# Mutating a minibinder against Craniofacial development protein 2-like

The target was Craniofacial development protein 2-like.

Target sequence: MSIKLIVGDEALTVISAYAPQVGLDASLRRAFWEDLEEVVERVPIGERLLVGGDLNGHVGTSRVGFENIYGGFGFGEKNEAGSDILDFALAYDLGIMNTWFEKRQSHLVTYRSGGHASQIDFLLVRNAWRKDYTDCKVIPGESTATQHRLVVLDFRGMRGLRKRKVIGESRIKWWKL

Starting binder sequence: QRREIDVTVRPDPARGEVTAVINFIPGERANRFTLRVTEDARGELHPRLRMQRGRAAEILAQQ

Predicted structure:
């Protein structure tokens, strides 16, 4: 599911993703990835895109083969579901923002249950704007009834309406009339 | 039956900001995004995004 927001003179498409749990039917997981890919492909390449949600996978701590999308500051051990996340991010050139900022473990863990801790909730953004995002972290709770933790993403650089002048486009259209 | 996405926009003139609250509610689980936008003196926008996941009943009970 997705929604397009207009912020100033820029579009931001927010995509909510909830992957099937590991151990469910493989066809359900394939359908999930196919649906998500279709949504991403519909977003014009010149527009900002954010994918957020529970992807039910562990991306681990290794950057090898993923240096352009994975910042090196993840948590846990990579699993097969996490490889699907990394492959998706690589295919669409999306930065996994949770992994780009050095944090204590309590600021990386997104899910706690029964003494288990994991990083399964992610925020992915198009790499064209990755450097506009200045921080990404979990807000740790002391005792939380909610097993999923709050994730915060800070960014800058979205422009107001008066900054819409694009060099060359008005000349091109004007020239061709 | 069509209530899978709920959007509320809340201006706060006292703090010079606007907040959009977006709830994605496909079933028993919800994903809430809160996008808080402030404008600096130069007209540049400074968004902060919060993402919270959980049971829809728990998410919707929060203000």
């Amino acid at each position: 599911m997705s929604i397009k927001l207009i912020v100033g003179d820029e579009a931001l498409t927010v995509i909510s993703a909830y992957a099937p749990q590991v151990g469910l039917d493989a066809s359900l997981r394939r359908a999930f990835w196919e649906d998500l890919e279709e949504v991403v492909e519909r977003v014009p390449i010149g527009e900002r895109l954010l994918v957020g949600g529970d992807l039910n996978g562990h991306v681990g701590t290794s950057r090898v083969g993923f240096e352009n999308i994975y910042g090196g500051f993840g948590f846990g051990e990579k699993n097969e579901a996490g490889s699907d996340i990394l492959d998706f991010a690589l295919a669409y050139d999306l930065g996994i923002m949770n992994t780009w900022f050095e944090k204590r473990q309590s600021h990386l863990v997104t899910y706690r249950s029964g003494g288990h801790a994991s990083q399964i909730d992610f925020l992915l953004v198009r790499n064209a704007w990755r450097k506009d995002y200045t921080d990404c972290k979990v807000i740790p709770g002391e005792s939380t009834a909610t097993q999923h933790r709050l994730v915060v993403l800070d960014f800058r650089g979205m422009r107001g309406l008066r900054k819409r002048k694009v060099i060359g486009e008005s000349r091109i259209k004007w020239w061709k009339l | 039956q069509r209530r899978e996405i709920d959007v509320t926009v809340r201006p706060d003139p006292a703090r010079g900001e606007v907040t959009a609250v977006i709830n994605f509610i496909p079933g028993e689980r919800a994903n809430r995004f809160t996008l808080r936008v402030t404008e600096d003196a130069r007209g540049e926008l400074h968004p902060r995004l919060r993402m919270q996941r959980g049971r829809a009943a728990e998410i919707l009970a929060q203000q």

Every structure and outcome described here was computed, and none was measured in an experiment.

## Variant 1

The binder carrying Phe24Ile + Leu49Ile + Met51Ser + Gln52Leu was expected to be a far weaker binder than the starting design, which remained the baseline. Binder Phe24 had covered target residues including Ile3 and Val14, while Leu49 and Met51, on the binder's fourth strand, had formed backbone hydrogen bonds with target Leu153 and Val151. Binder Gln52 had only grazed target Leu150. The variant could not be placed reliably, perhaps because the smaller side chains at positions 24 and 51 offered too little hydrophobic surface.

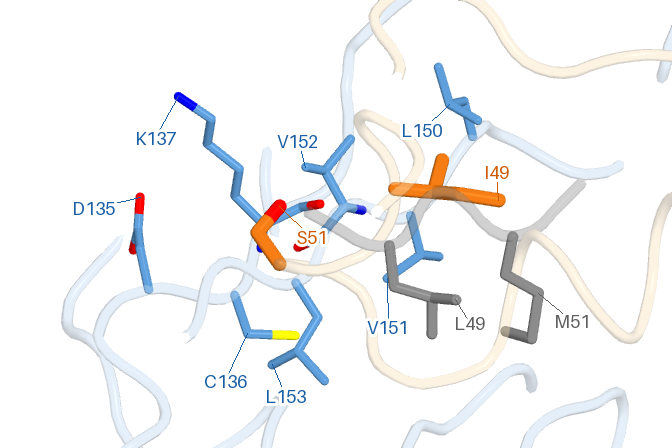
Met51Ser and Leu49Ile are laid onto the earlier pose, with old side chains gray, new ones orange, and target residues including Val151 and Leu153 blue. Dashes in these pictures mark polar contacts in a single prediction; the text follows the consensus of the predictions, so the two can differ.

## Variant 2

Phe33Met + Arg48Leu + Leu49Pro + Glu58Gly was computed to be highly unfavorable and was discarded. Binder Phe33 had rested against target Val14, Ser16 and Gly52, and binder Arg48 had formed a salt bridge with target Asp154, whereas the helical Glu58 had made little contact. No dependable pose emerged. Proline lacks an amide hydrogen, so at position 49 it may have disrupted strand pairing with target Leu153, although its effect was not isolated.

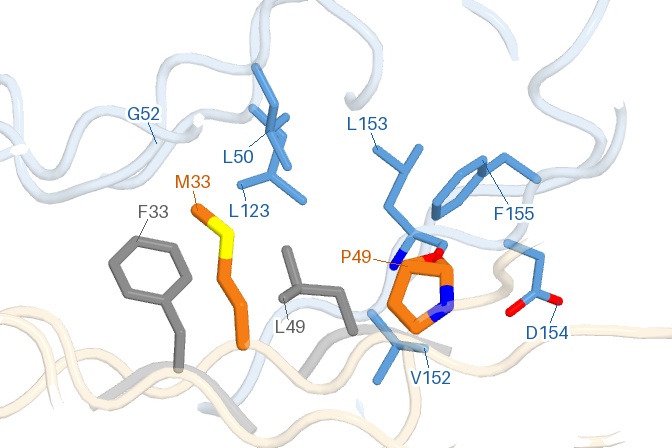
Phe33Met and Leu49Pro are shown with target Leu50, Gly52 and Leu153.

## Variant 3

Ala20Phe was predicted to strengthen binding, and this variant became the baseline. The alanine, on the binder's second strand, had made no lasting contact, while phenylalanine reached target Leu5 and Trp174. Elsewhere, binder Val7 met target Ile3, and binder Arg53 gained a salt bridge with target Asp54. Since the mutation came alone, the gain could be assigned to it. The ring probably covered nonpolar surface that a methyl group was too short to reach.

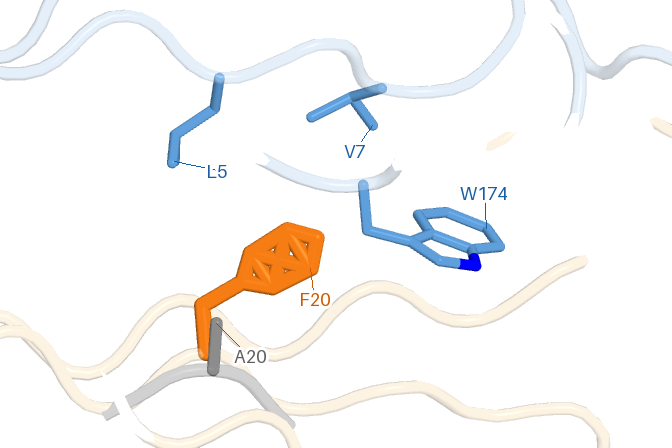
Ala20Phe appears beside target Leu5, Val7 and Trp174.

## Variant 4

Gly16Asn + Pro47Val + Arg53Ser + Arg55Pro was expected to help, and all four mutations joined Phe20 in the baseline. Binder Val47 kept the backbone pairing with target Phe155 but lost contact with target Met158. At binder position 53, salt bridges with target Asp54 and Asp121 gave way to a hydrogen bond with Asp121. Binder Pro55 just brushed target Thr146, and loop position 16 made no stable contact.

Valine generally suits a strand better than proline, which may have contributed, but no single mutation could be credited. The loss of salt bridges did not prevent a predicted gain.

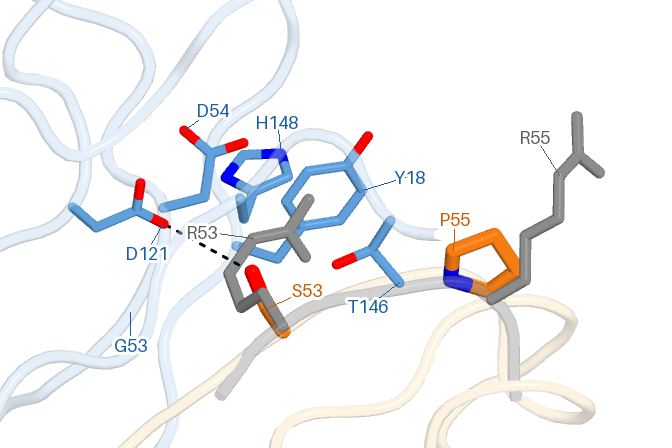
Arg53Ser and Arg55Pro are drawn with target Asp54, Asp121, Thr146 and His148.

## Variant 5

Asn16Phe + Arg42Glu + His46Trp + Leu49Met was predicted to weaken binding greatly, so the baseline stood. Binder Met49 retained its backbone bond to target Leu153 and its contact with target Leu50, but lost leucine's packing against target Leu123 and Leu153. Binder positions 42 and 46 kept their partners, and position 16 still had none. The whole pose moved, with the binder's first strand now pairing with target Lys4. Branched leucine may have fitted its site better than flexible methionine, though the other mutations could also have caused the shift.

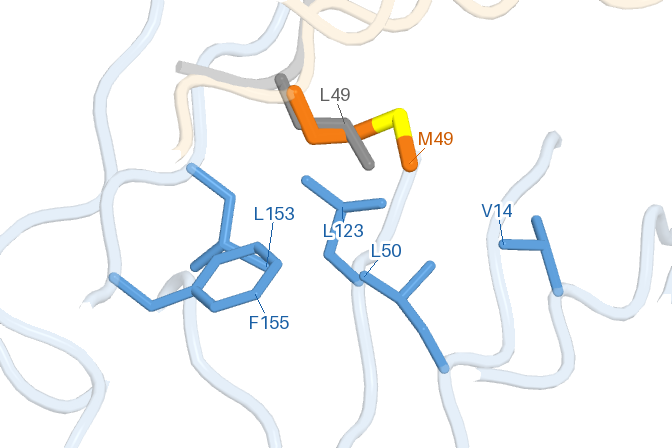
Leu49Met is shown among target Leu50, Leu123 and Leu153.

## Variant 6

Val47Leu + Glu58Asp was computed to be neutral and was not kept. Binder Leu47 reached target Met158 as well as Phe155. In the binder's helix, the shorter Asp58 still touched target Ala145 but lost glutamate's hydrogen bond to the backbone of target Thr146. These changes may have offset each other, or each may have mattered little.

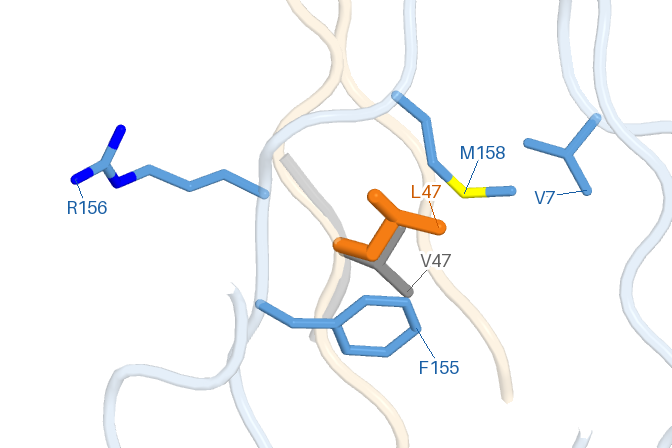
Val47Leu appears with target Phe155 and Met158.

## Variant 7

Val18Leu + His46Trp + Met51Asp + Gln52Ser was expected to hurt severely and was dropped. Binder Met51 had nestled among target Gly52, Gly53, Leu123 and Val151, and binder Gln52 had hydrogen-bonded to the backbone of target His148. Binder His46 had leaned on target Arg156, while Val18 had lacked a regular partner. Without a trustworthy pose, the new contacts were unknown. The cost of burying aspartate's charge in a largely nonpolar site was one plausible cause.

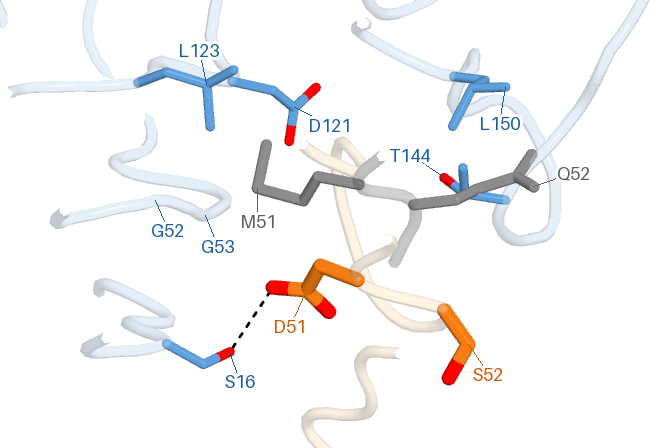
Met51Asp and Gln52Ser are pictured with target Gly52, Gly53, Leu123 and Leu150.

## Variant 8

With Val7Glu + His46Arg, the design was expected to be a weaker binder, and the baseline was retained. Val7, on the binder's first strand, had touched target Ile3, but glutamate found no stable partner. Binder Arg46 lay against target Arg156 as histidine had. Binder Ile22 and Phe24 also lost contact with target Leu5 and Met1, respectively, suggesting that a charge at position 7 disturbed the surrounding hydrophobic patch.

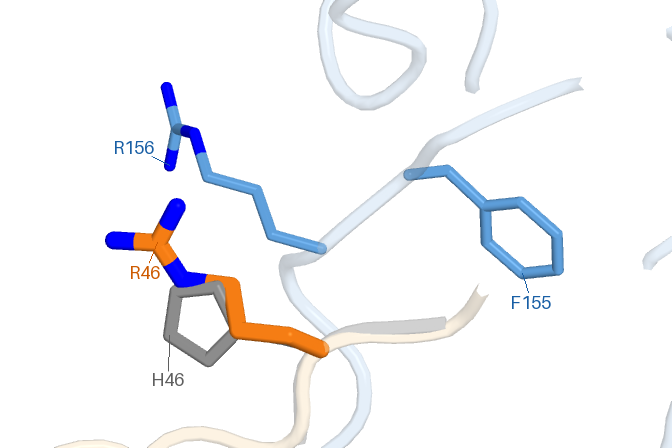
His46Arg is shown next to target Phe155 and Arg156.

## Variant 9

Val18Ile + Glu44Asp + Ser53Asn + Glu58Asp left predicted binding about the same and was not carried forward. Binder position 44 exchanged contacts with target Arg156 and Gly157 for a salt bridge with target Arg159. Binder Asn53 kept the hydrogen bond to target Asp121 and added one to target His148. Binder Asp58 lost glutamate's contacts, and position 18 remained unengaged. New polar bonds often yield little because they replace bonds to water, which may have applied here.

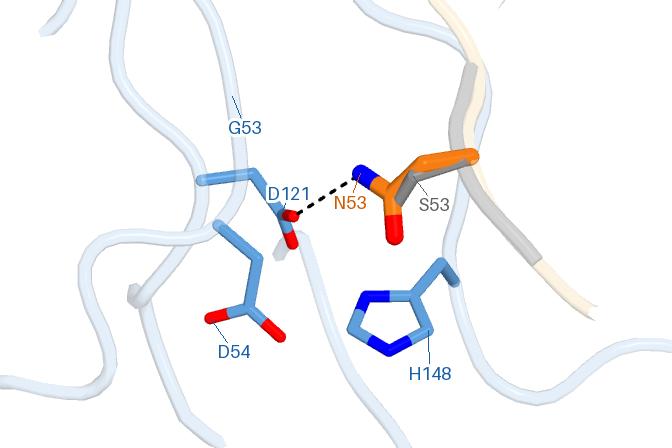
Ser53Asn is drawn with target Asp121 and His148.

## Variant 10

Glu4Arg + Val47Ala was expected to neither help nor hurt, and the baseline stayed. Binder Arg4 only skimmed target Met1, which glutamate had contacted more fully. Binder Ala47 preserved both the backbone bond and the packing with target Phe155. Together with the earlier leucine variant, this suggested that backbone pairing mattered more than side-chain size at position 47.

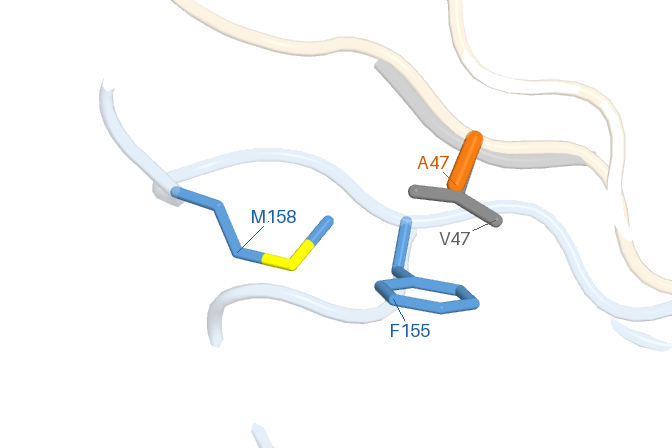
Val47Ala appears alongside target Phe155 and Met158.

## Variant 11

Phe20Trp + Arg50Ile was computed to make little difference and was set aside. Binder Trp20 still met target Leu5 but lacked the contact that phenylalanine made with target Trp175 in this baseline. Binder Ile50 rested on target Leu150, as arginine had. Either aromatic ring seemed acceptable at position 20, with no evident reward for the larger one.

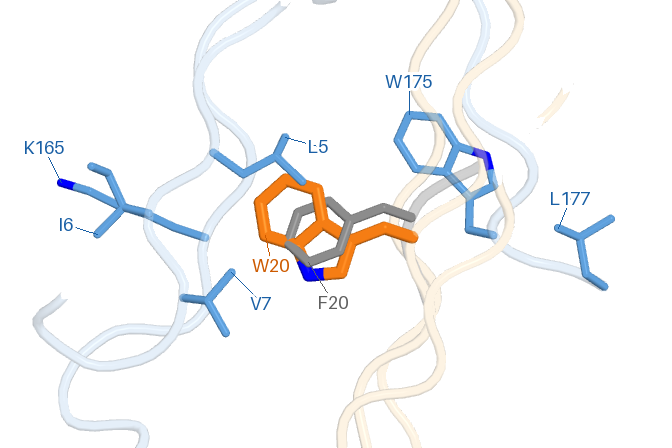
Phe20Trp is shown with target Leu5, Val7 and Trp175.

## Variant 12

Phe33Val + Ala41Glu + Leu45Trp + Met51Arg was predicted to weaken binding sharply and was rejected. On the binder's third strand, Phe33 had spanned target Val14, Ser16, Leu50 and Gly52, whereas valine scarcely reached Val14. Binder Arg51 kept its backbone bond but lost packing against target Leu123 and Val151. The pose shifted, and binder Trp45 paired with target Gly157 instead of Met158, while loop position 41 stayed free of the target. Lost hydrophobic packing and altered strand pairing were both plausible causes.

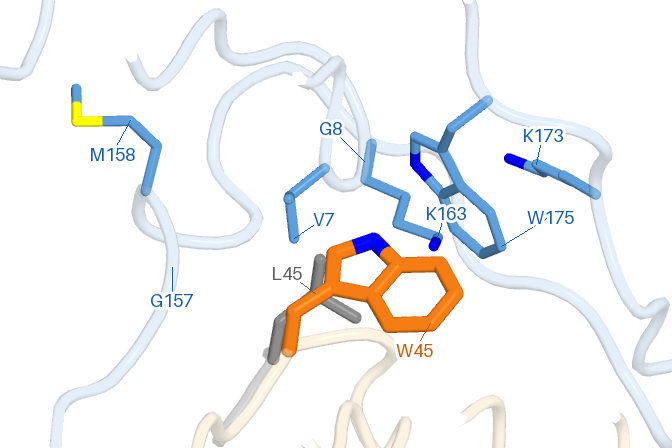
Leu45Trp is pictured with target Val7, Gly8, Gly157, Met158 and Trp175.

## Variant 13

For Glu28Asp + Ala41Pro + Val47Leu + Glu58Asp, predicted binding was essentially unchanged, and so was the baseline. Binder loop positions 28 and 41 had no persistent contacts before or after mutation, which probably explained their tolerance. Binder Leu47 again reached target Met158, while binder Asp58 let go of target Ala145 and Thr146. As in variant 6, this trade brought no net benefit.

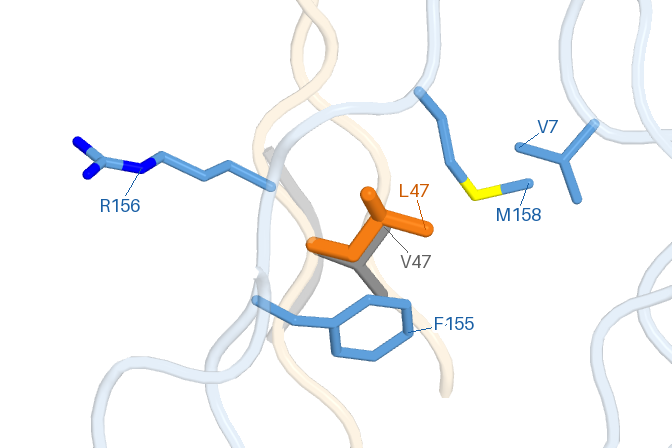
Val47Leu is drawn among target Val7, Phe155, Arg156 and Met158.

## Variant 14

Pro26Asp + Arg50Lys was computed to be favorable, and both mutations entered the baseline. Binder Asp26, on the second strand, touched target Met1 just as proline had, and binder Lys50 took over arginine's contact with target Leu150. Binder Arg3 replaced Glu4 against target Met1. These nearly identical contacts did not explain the gain, and neither mutation was tested alone.

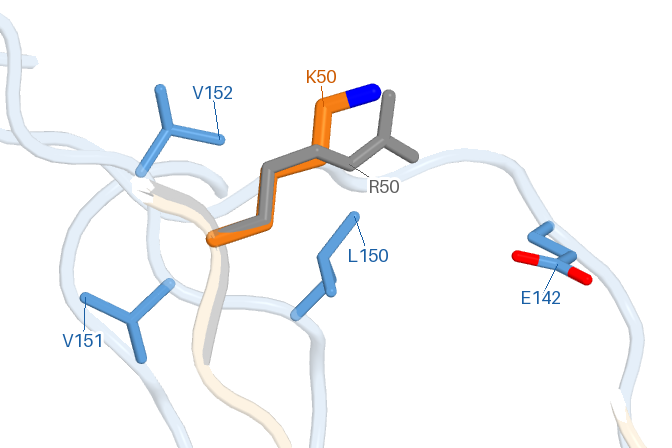
Arg50Lys appears with target Glu142, Leu150 and Val152.

## Variant 15

Glu44Arg was expected to have little effect on binding and was not adopted. The binder's glutamate had lain against target Arg156 and Gly157, hydrogen-bonding to the latter's backbone, while arginine made only glancing contact with target Met158. Because even a charge reversal was tolerated, the glutamate's contacts appeared dispensable, although a new salt bridge from binder Arg29 to target Asp54 may have compensated.

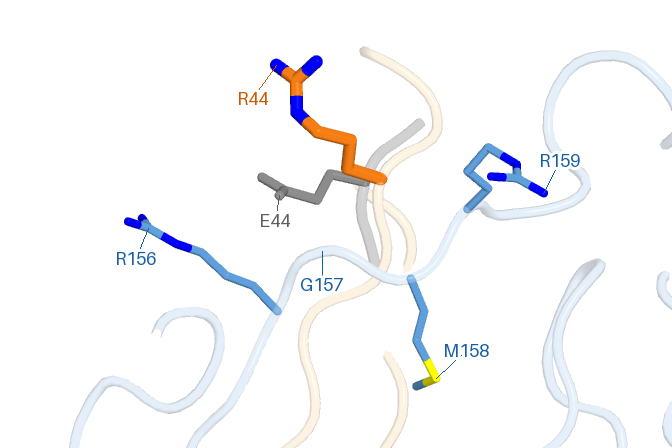
Glu44Arg is shown beside target Arg156, Gly157, Met158 and Arg159.

## Variant 16

Gly43Ser was computed to be neutral, so the baseline kept its glycine. With either residue, this position on the binder's fourth strand formed a backbone hydrogen bond with target Gly160. Such a bond uses no side-chain atoms, and there was apparently room for a small side chain.

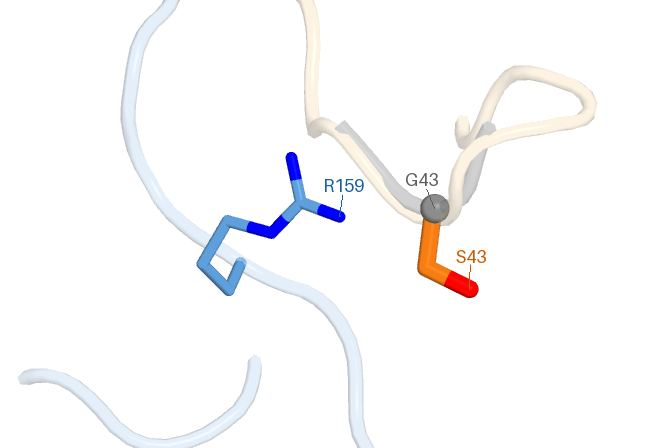
Gly43Ser is pictured near target Arg159.

## Variant 17

Asn16Gly + Lys50Phe was predicted to leave binding much as it was, and neither mutation was retained. Binder loop position 16 went from brushing target Arg171 to brushing target Trp175. Binder Phe50 touched target Val152 in addition to Leu150. Arginine, isoleucine, lysine and phenylalanine had all reached that leucine, suggesting a permissive position where an aromatic ring added little.

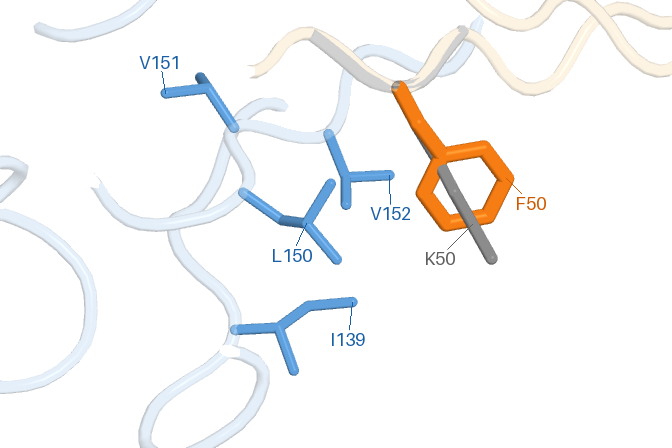
Lys50Phe is drawn with target Ile139, Leu150 and Val152.

## The final design

The best design was variant 14, which was expected to be a far stronger binder than the starting sequence. It carried Gly16Asn + Ala20Phe + Pro26Asp + Pro47Val + Arg50Lys + Arg53Ser + Arg55Pro.

Final binder sequence: QRREIDVTVRPDPARNEVTFVINFIDGERANRFTLRVTEDARGELHVRLKMQSGPAAEILAQQ

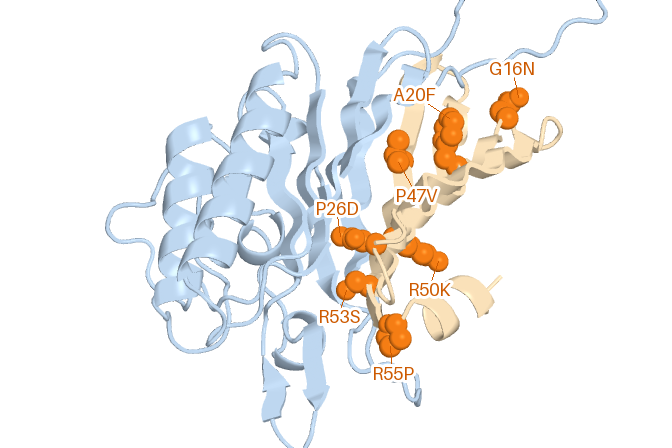
The whole final complex is shown with the target pale blue, the binder pale orange, and side chains that differ from the start as orange spheres.

## What the predictions favored for this target

The predictions favored a binder whose fourth strand paired with the target's backbone, with binder Gly43, Leu45, Val47, Leu49 and Met51 bonding to target Gly160, Met158, Phe155, Leu153 and Val151, respectively. Leu45, Leu49 and Met51 also supplied hydrophobic packing, as did binder Phe24 and Phe33 around target Val14 and Ser16. Every variant that altered any of those five side chains was computed to be far weaker, though always with other mutations present. An aromatic ring at binder position 20, against target Leu5 and nearby tryptophans, gave the only gain traceable to a single mutation.

Polar side chains suited the target's polar sites: binder Asn31 bonded to target Ser16, binder Arg48 to target Asp154, and a small neutral residue at binder position 53 sufficed for target Asp121. Asp26 and Lys50 were favored as a pair, for reasons that remained unclear. Binder positions 43, 44, 47, 50 and 58 allowed some variation.

The changes to avoid, as far as combined mutations could show, were proline at binder position 49, smaller side chains at 24 or 33, charged or small polar residues at 51, and a negative charge at 7. Overall, the predictions favored preserving the paired strand and its hydrophobic anchors while extending nonpolar contact from the second strand.